Mutating a nanobody against a DUF4326 domain

The surface covered by the nanobody joined the N-terminal strand of its target, a DUF4326 domain-containing protein from Micromonosporaceae, to an acidic loop and helix near the C-terminus. All structures and outcomes here were computed by a predictive model, not measured, and real binding may differ.

Target sequence: MVVQSRVRVQGDLYHPVVPSGAVYVGRQGFGLRRSPWANPFSLRKHDRAEALRLYRQWLVGQPALVERARRELAGKQLACWCRVEDACHADVLAEVIG

Starting nanobody: EVQLVESGGGLVQPGGSLRLSCAASGRPLSKSPMAWYRQAPGKGRELVAGILISGYTVYADSVKGRFTISRDNAKNTLYLQMNSLRPEDTAVYYCAAPRGNLIGRRALRPEYMNYWGQGTLVTVSS

Here is the predicted structure of the unmutated complex.
Amino acid sequence: MVVQSRVRVQGDLYHPVVPSGAVYVGRQGFGLRRSPWANPFSLRKHDRAEALRLYRQWLVGQPALVERARRELAGKQLACWCRVEDACHADVLAEVIG
Amino acid sequence: EVQLVESGGGLVQPGGSLRLSCAASGRPLSKSPMAWYRQAPGKGRELVAGILISGYTVYADSVKGRFTISRDNAKNTLYLQMNSLRPEDTAVYYCAAPRGNLIGRRALRPEYMNYWGQGTLVTVSS
């Protein structure tokens, strides 16, 4: 099994570019379909630590979704809008499937 | 450049406690998986404990319930609290970090660790 990594979506909100080989794991946006693994817990409603704790609970409660992630995301870069230096749901996703 | 410096090792009796520190520079610890490894004389390095970017922790079975990994982001310092120490815990302890964009539990494997401290010796003996 190959190690996971993160990458930030490039471009801007209206012209996003997902780096080649990466899989987008975020919410719906311009030219970006909502990922099955998108974080449903808004940072507008929760601080970051709480949102990530809720995301982990939500994700692990869905074994089929986790198994799908293991098949589709293994070894791929996970792309989202979060700054690379910030913890985000992609980190939790990698931890769960890993 | 990332630099890791361990401290806090020493001689302690069985059943005692010790706290190791790893001061990091060149990168925020909160933005990286981090691990403590140990190497006993004549043995290979083994993962003792890891902390992932989310704050999730993992432990070797031999230390679960006795050791606690933590970090202080303000001081950019990783800790290993070691309680109920046993002679078999005697080893050189290393902190380690992978390259910057790796995530998940596999990033804690030794083949992905690019940065290592010099080590601090822990001796557990009567």

Numbering ran sequentially along each chain, without an antibody scheme. The binder's CDR1 and CDR2 faced the acidic region, while CDR3 paired with the strand. Each trial mutated the parent, the best binder so far, which was replaced only by a superior variant.

Trial 1 changed tyrosine 56 to asparagine in CDR2, where the ring had rested against target Arg56. The score was essentially unchanged. Asparagine only grazed target Arg56 and Glu95, suggesting that the ring contributed little.

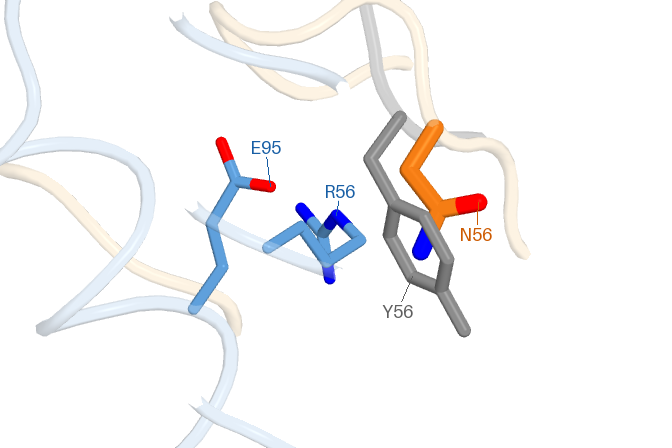
Tyrosine 56 (gray, old) to asparagine (orange, new), with target Arg56 and Glu95 in blue. Throughout, dashed lines are the polar contacts of just the one model drawn; some don't hold up in repeat predictions, and the text doesn't count them.

Trial 2 combined tyrosine 56 to lysine, beside target Arg56, with alanine 107 to tyrosine in CDR3, where alanine had brushed target Val3. The pair was far inferior by the score. No reliable binding arrangement emerged, so neither charge repulsion nor crowding could be established as the cause.

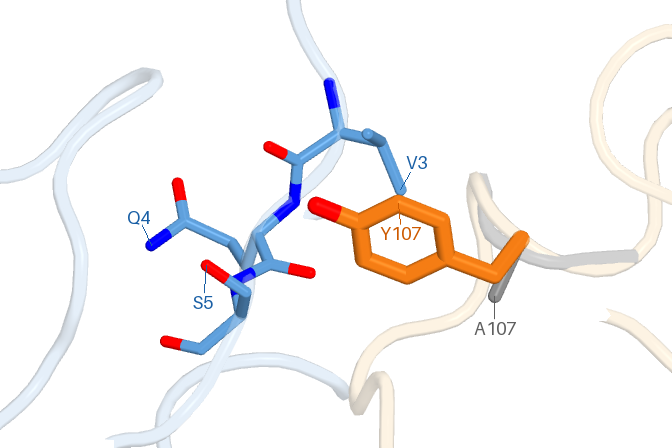
Alanine 107 to tyrosine, overlaid on the parent's pose, with target Val3, Gln4 and Ser5.

Trial 3 changed serine 54 to threonine in CDR2. Serine had hydrogen-bonded to target Arg56 and Glu95. Superior by the score, this variant became the parent. Threonine kept a hydrogen bond to Glu95 and packed against it and target Asp91, so its extra methyl group probably improved the fit against the helix.

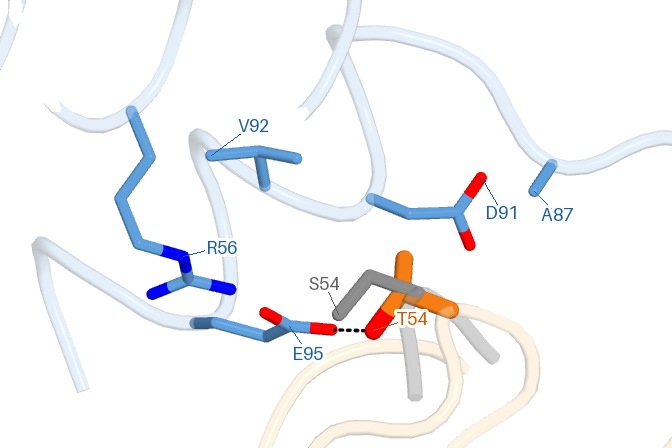
Serine 54 to threonine, with target Arg56, Asp91 and Glu95.

Trial 4 mutated leucine 52 to serine, replacing a CDR2 side chain that leaned on target Glu95. The variant scored level with the parent. Serine hydrogen-bonded to that glutamate, perhaps compensating for the lost packing.

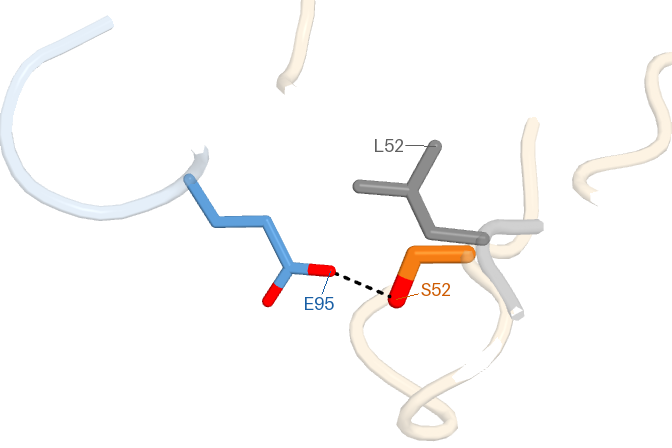
Leucine 52 to serine, beside target Glu95.

Trial 5 paired asparagine 101 to leucine with arginine 105 to lysine. These CDR3 residues had hydrogen-bonded to the target backbone at Arg6 and Glu95, respectively. By the score, the result was far inferior. The binder could not be placed with confidence, and neither mutation could be blamed individually.

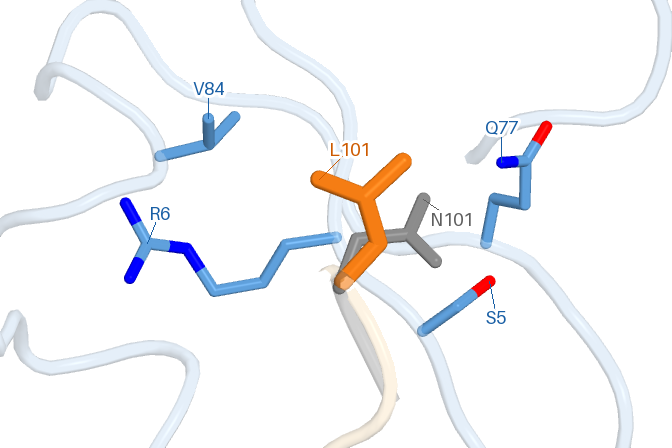
Asparagine 101 to leucine, with target Ser5, Arg6 and Val84.

Trial 6 changed isoleucine 53 to arginine in CDR2, where isoleucine had lain against target Ala87 and Asp91. The mutation proved far superior by the score and was carried forward. Arginine formed a salt bridge with Asp91 and hydrogen bonds to the target backbone at Val84 and Asp86. Matching this acidic patch with a positive hydrogen-bond donor apparently outweighed the nearby like charge of target Arg6.

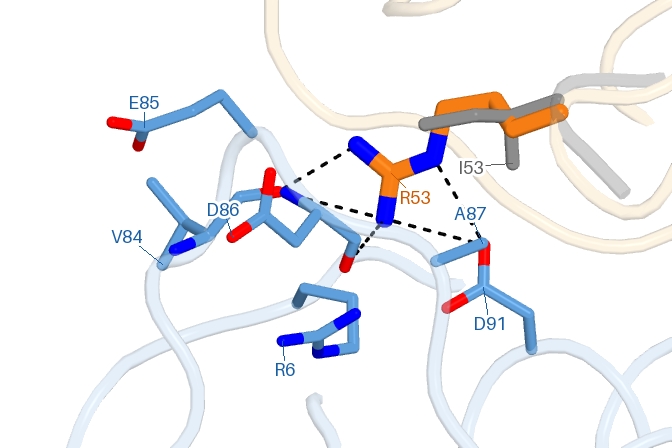
Isoleucine 53 to arginine, with target Arg6, Val84, Asp86 and Asp91.

Trial 7 changed arginine 106 to isoleucine, at a CDR3 position touching target Met1 and Val3. It scored as far inferior. Isoleucine retained these contacts and added target Val2, while binder Arg53 lost its bond to target Asp86. The branched side chain may have shifted the binder's seating.

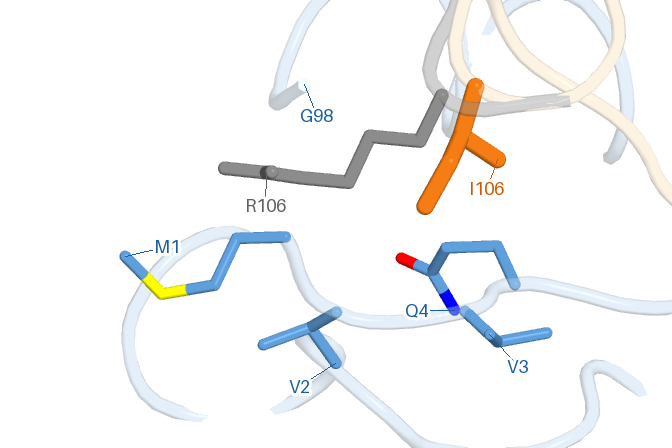
Arginine 106 to isoleucine, near target Met1, Val2 and Val3.

Trial 8 mutated tyrosine 56 to glutamine; in this parent the ring touched target Arg56 and Glu95. The score hardly moved. Glutamine still reached target Arg56, again suggesting that an aromatic ring was dispensable.

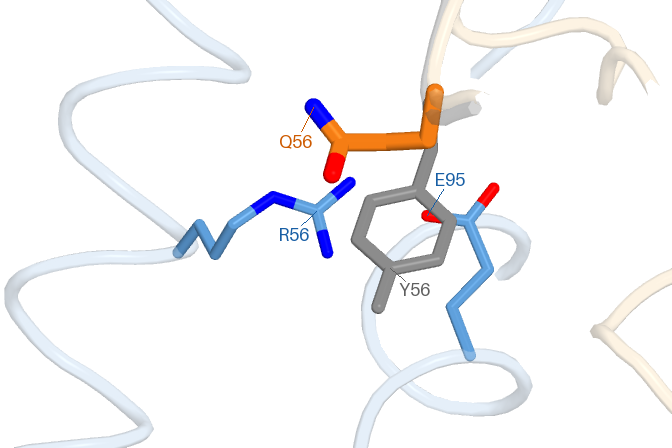
Tyrosine 56 to glutamine, beside target Arg56 and Glu95.

Trial 9 changed arginine 106 to tyrosine, at the contact with target Met1 and Val3. This variant was inferior by the score. Tyrosine preserved that packing, and binder Tyr112 gained a hydrogen bond to the Val3 backbone, but binder Asn101 lost touch with target Val84. A rigid ring may have suited the target's N-terminus less well than a flexible chain.

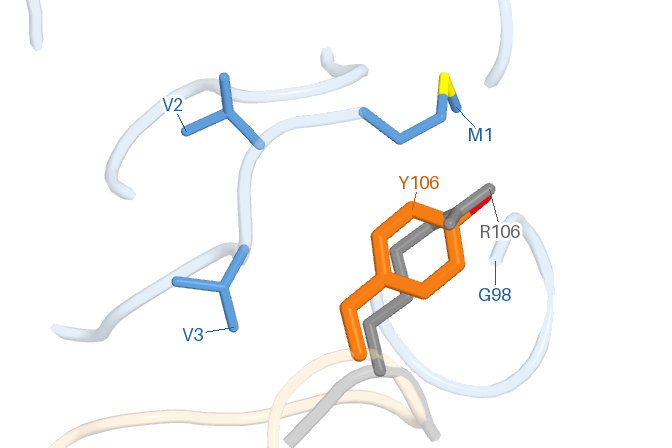
Arginine 106 to tyrosine, near target Met1 and Val3.

Trial 10 changed isoleucine 103 to asparagine in CDR3. Isoleucine had paired its backbone with target Gln4 and nestled among target Gln4, Ser5, Arg6, Asp91 and Ala94. The score marked the variant as far inferior. Asparagine kept the backbone pairing and Ala94 contact and hydrogen-bonded to Asp91, but no longer packed against the strand. A polar bond was probably poor compensation for a hydrophobic group bridging strand and helix.

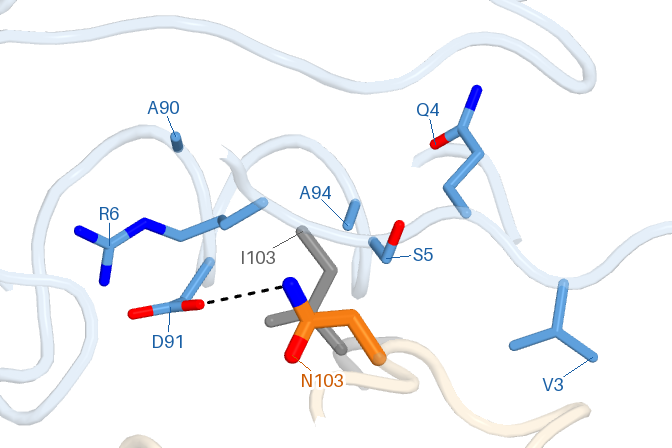
Isoleucine 103 to asparagine, among target Gln4, Arg6, Asp91 and Ala94.

Trial 11 combined lysine 31 to asparagine in CDR1 with arginine 106 to methionine. Lysine had touched target Glu85 and formed a salt bridge with target Asp86, close to the like-charged target Arg83; arginine had rested on target Met1 and Val3. The score stayed about the same. Asparagine kept only the Glu85 contact, while methionine covered target Met1 through Val3. Lost attraction and lost repulsion may have balanced at position 31, with flexible methionine standing in for arginine, although neither mutation was tested alone.

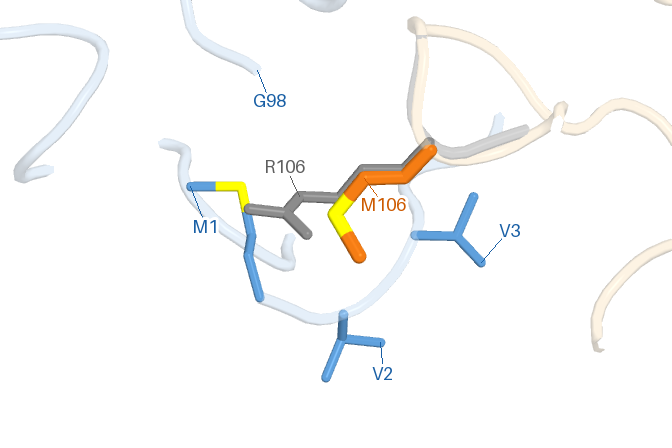
Arginine 106 to methionine, near target Met1, Val2 and Val3.

Trial 12 mutated glycine 104 to alanine, where CDR3 had skimmed target Ala94 and Glu95. The outcome was far inferior by the score. Alanine pressed against target Gln4, and contacts elsewhere disappeared, including the salt bridge from binder Lys31 to target Asp86. The loop probably needed glycine's small size or backbone freedom.

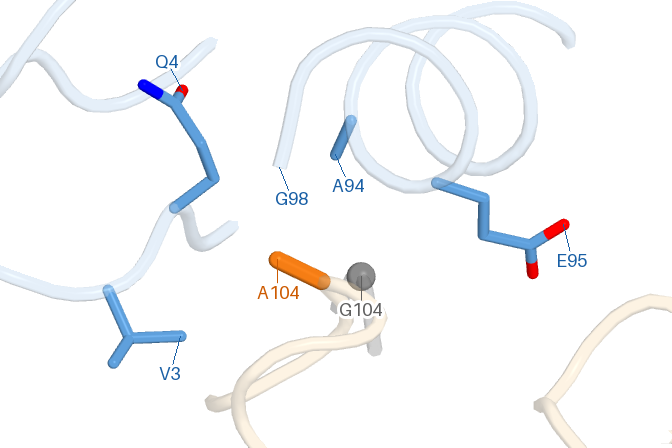
Glycine 104 to alanine, with target Gln4, Ala94 and Glu95.

Trial 13 joined lysine 31 to serine with tyrosine 56 to valine. Lysine had sat by target Arg83, Glu85 and Asp86, and tyrosine against target Arg56 and Glu95. The pair was superior by the score, and both mutations entered the parent. Serine kept the Glu85 contact without the salt bridge or the repulsion, while valine made only glancing contact. These sparser contacts did not explain the gain, and neither mutation could be credited alone.

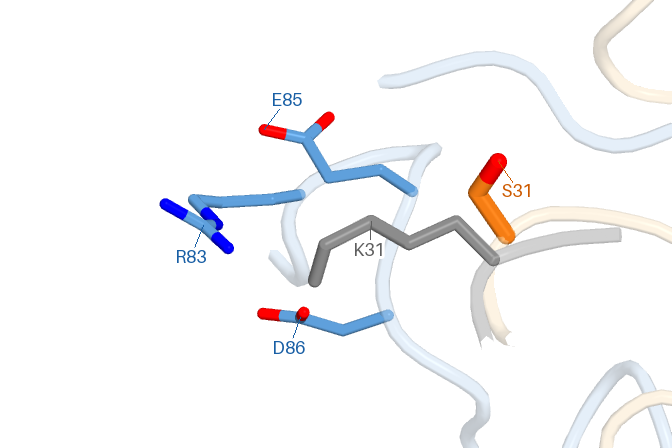
Lysine 31 to serine, beside target Arg83, Glu85 and Asp86.

Trial 14 changed arginine 53 to glutamine. Arginine had engaged target Val84, Asp86, Ala87 and Asp91. By the score, glutamine was inferior. It retained the hydrogen bond to Val84 and touched Asp91, but the missing salt bridge and Asp86 bond likely accounted for the decline.

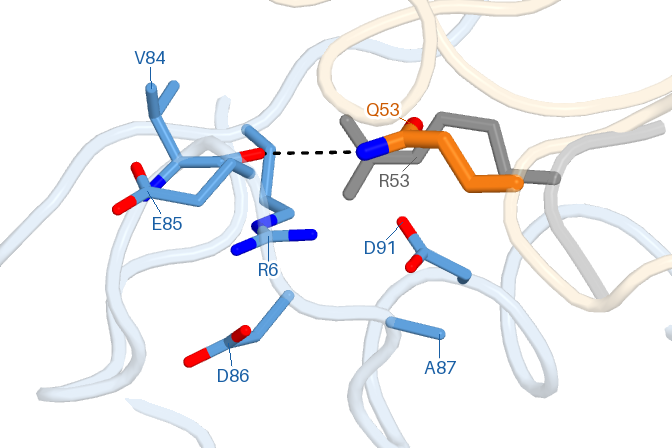
Arginine 53 to glutamine, with target Val84, Asp86 and Asp91.

Trial 15 mutated isoleucine 103 to leucine, between the target's strand at Gln4 through Arg6 and its helix at Asp91 and Ala94. The isomer scored as inferior. Leucine kept all these contacts and added target Ala90, so the contacts offered no explanation; isoleucine's branching may have better suited a strand-like backbone.

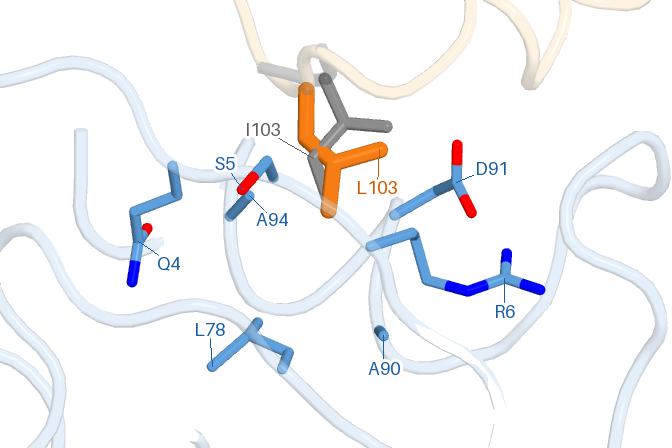
Isoleucine 103 to leucine, among target Gln4, Ala90, Asp91 and Ala94.

Trial 16 reverted arginine 53 to isoleucine and threonine 54 to serine. Arginine had linked the target's acidic loop with its Asp91, and threonine had held target Glu95. The combination was inferior by the score. Serine hydrogen-bonded to target Arg56 and Glu95, and isoleucine packed against target Ala87 and Asp91, but these contacts apparently could not replace those given up, which included the salt bridge.

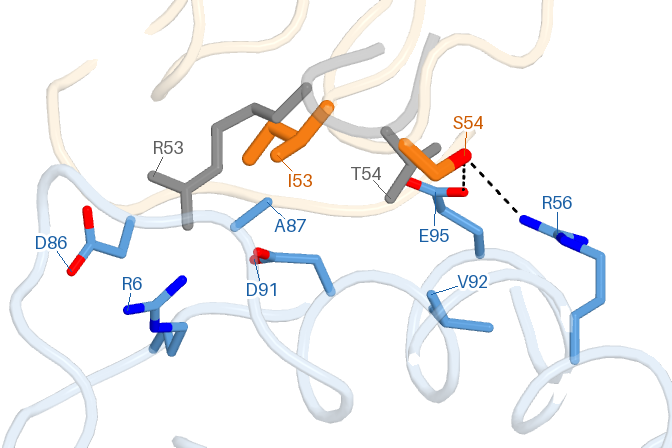
Arginine 53 to isoleucine and threonine 54 to serine, with target Arg56, Asp91 and Glu95.

Trial 17 changed leucine 52 to isoleucine, at the contact with target Glu95. The score showed an inferior design. Isoleucine still touched the glutamate, but binder Thr54 shifted its packing from there to target Asp91. Branching near the backbone may have disturbed CDR2.

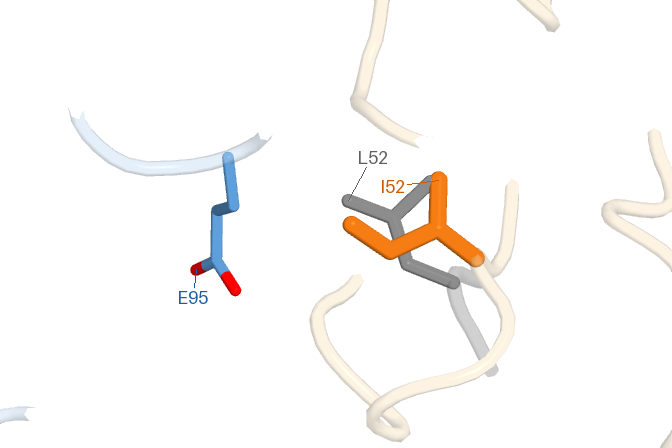
Leucine 52 to isoleucine, beside target Glu95.

Trial 18 combined leucine 52 to aspartate with asparagine 101 to aspartate. Leucine had touched target Glu95, and asparagine target Arg6 and Val84. This variant was far inferior by the score. Binder Asp52 scarcely reached Glu95, binder Asp101 kept only its backbone pairing with Arg6, and binder Thr54 released Glu95, although binder Arg105 gained a salt bridge to it. Added negative charge probably suited the acidic surface poorly, but the mutations' effects were not separated.

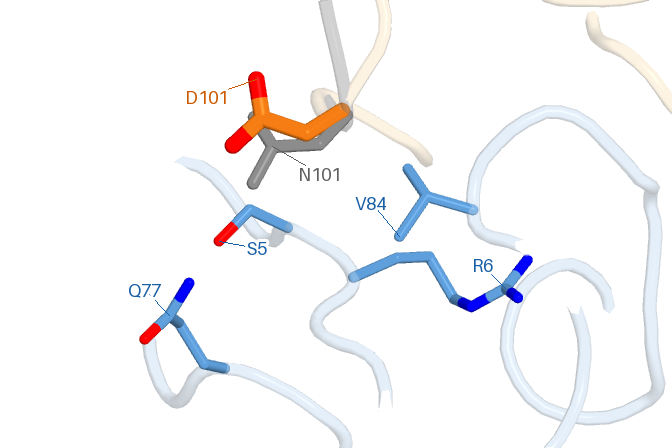
Asparagine 101 to aspartate, with target Ser5, Arg6 and Val84.

The best design overall came from trial 13 and carried lysine 31 to serine, isoleucine 53 to arginine, serine 54 to threonine and tyrosine 56 to valine. It was far superior to the start by the score, and its interface was predicted with confidence.

Final nanobody: EVQLVESGGGLVQPGGSLRLSCAASGRPLSSSPMAWYRQAPGKGRELVAGILRTGVTVYADSVKGRFTISRDNAKNTLYLQMNSLRPEDTAVYYCAAPRGNLIGRRALRPEYMNYWGQGTLVTVSS

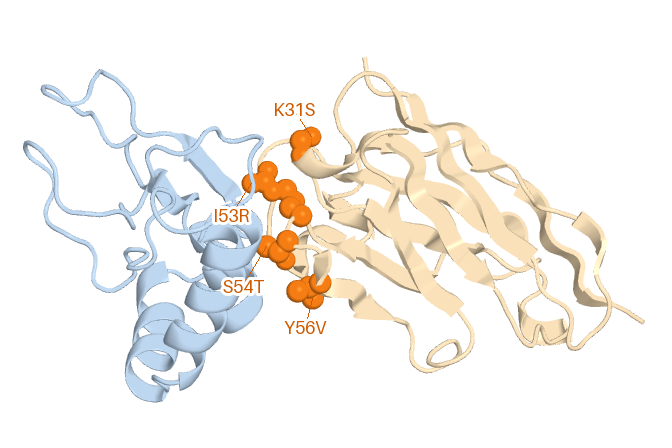
The final complex, with the target pale blue, the binder pale orange and the mutated side chains as orange spheres.

The predictions favored a binder that met the acidic patch through CDR2 and the strand through CDR3. In CDR2, this meant arginine at 53, reaching target Asp91 and the neighboring loop backbone, and threonine at 54, against target Glu95. In CDR3, it meant isoleucine at 103, glycine at 104 and probably a long, flexible side chain at 106, with backbone pairing from positions 101 and 103. Binder position 56 tolerated smaller neutral residues, and valine there was favored together with serine at 31, while position 52 accepted leucine or serine. The predictions disfavored neutral replacements at 53, asparagine or leucine at 103, alanine at 104, isoleucine at 52 or 106, tyrosine at 106, and paired acidic residues at 52 and 101.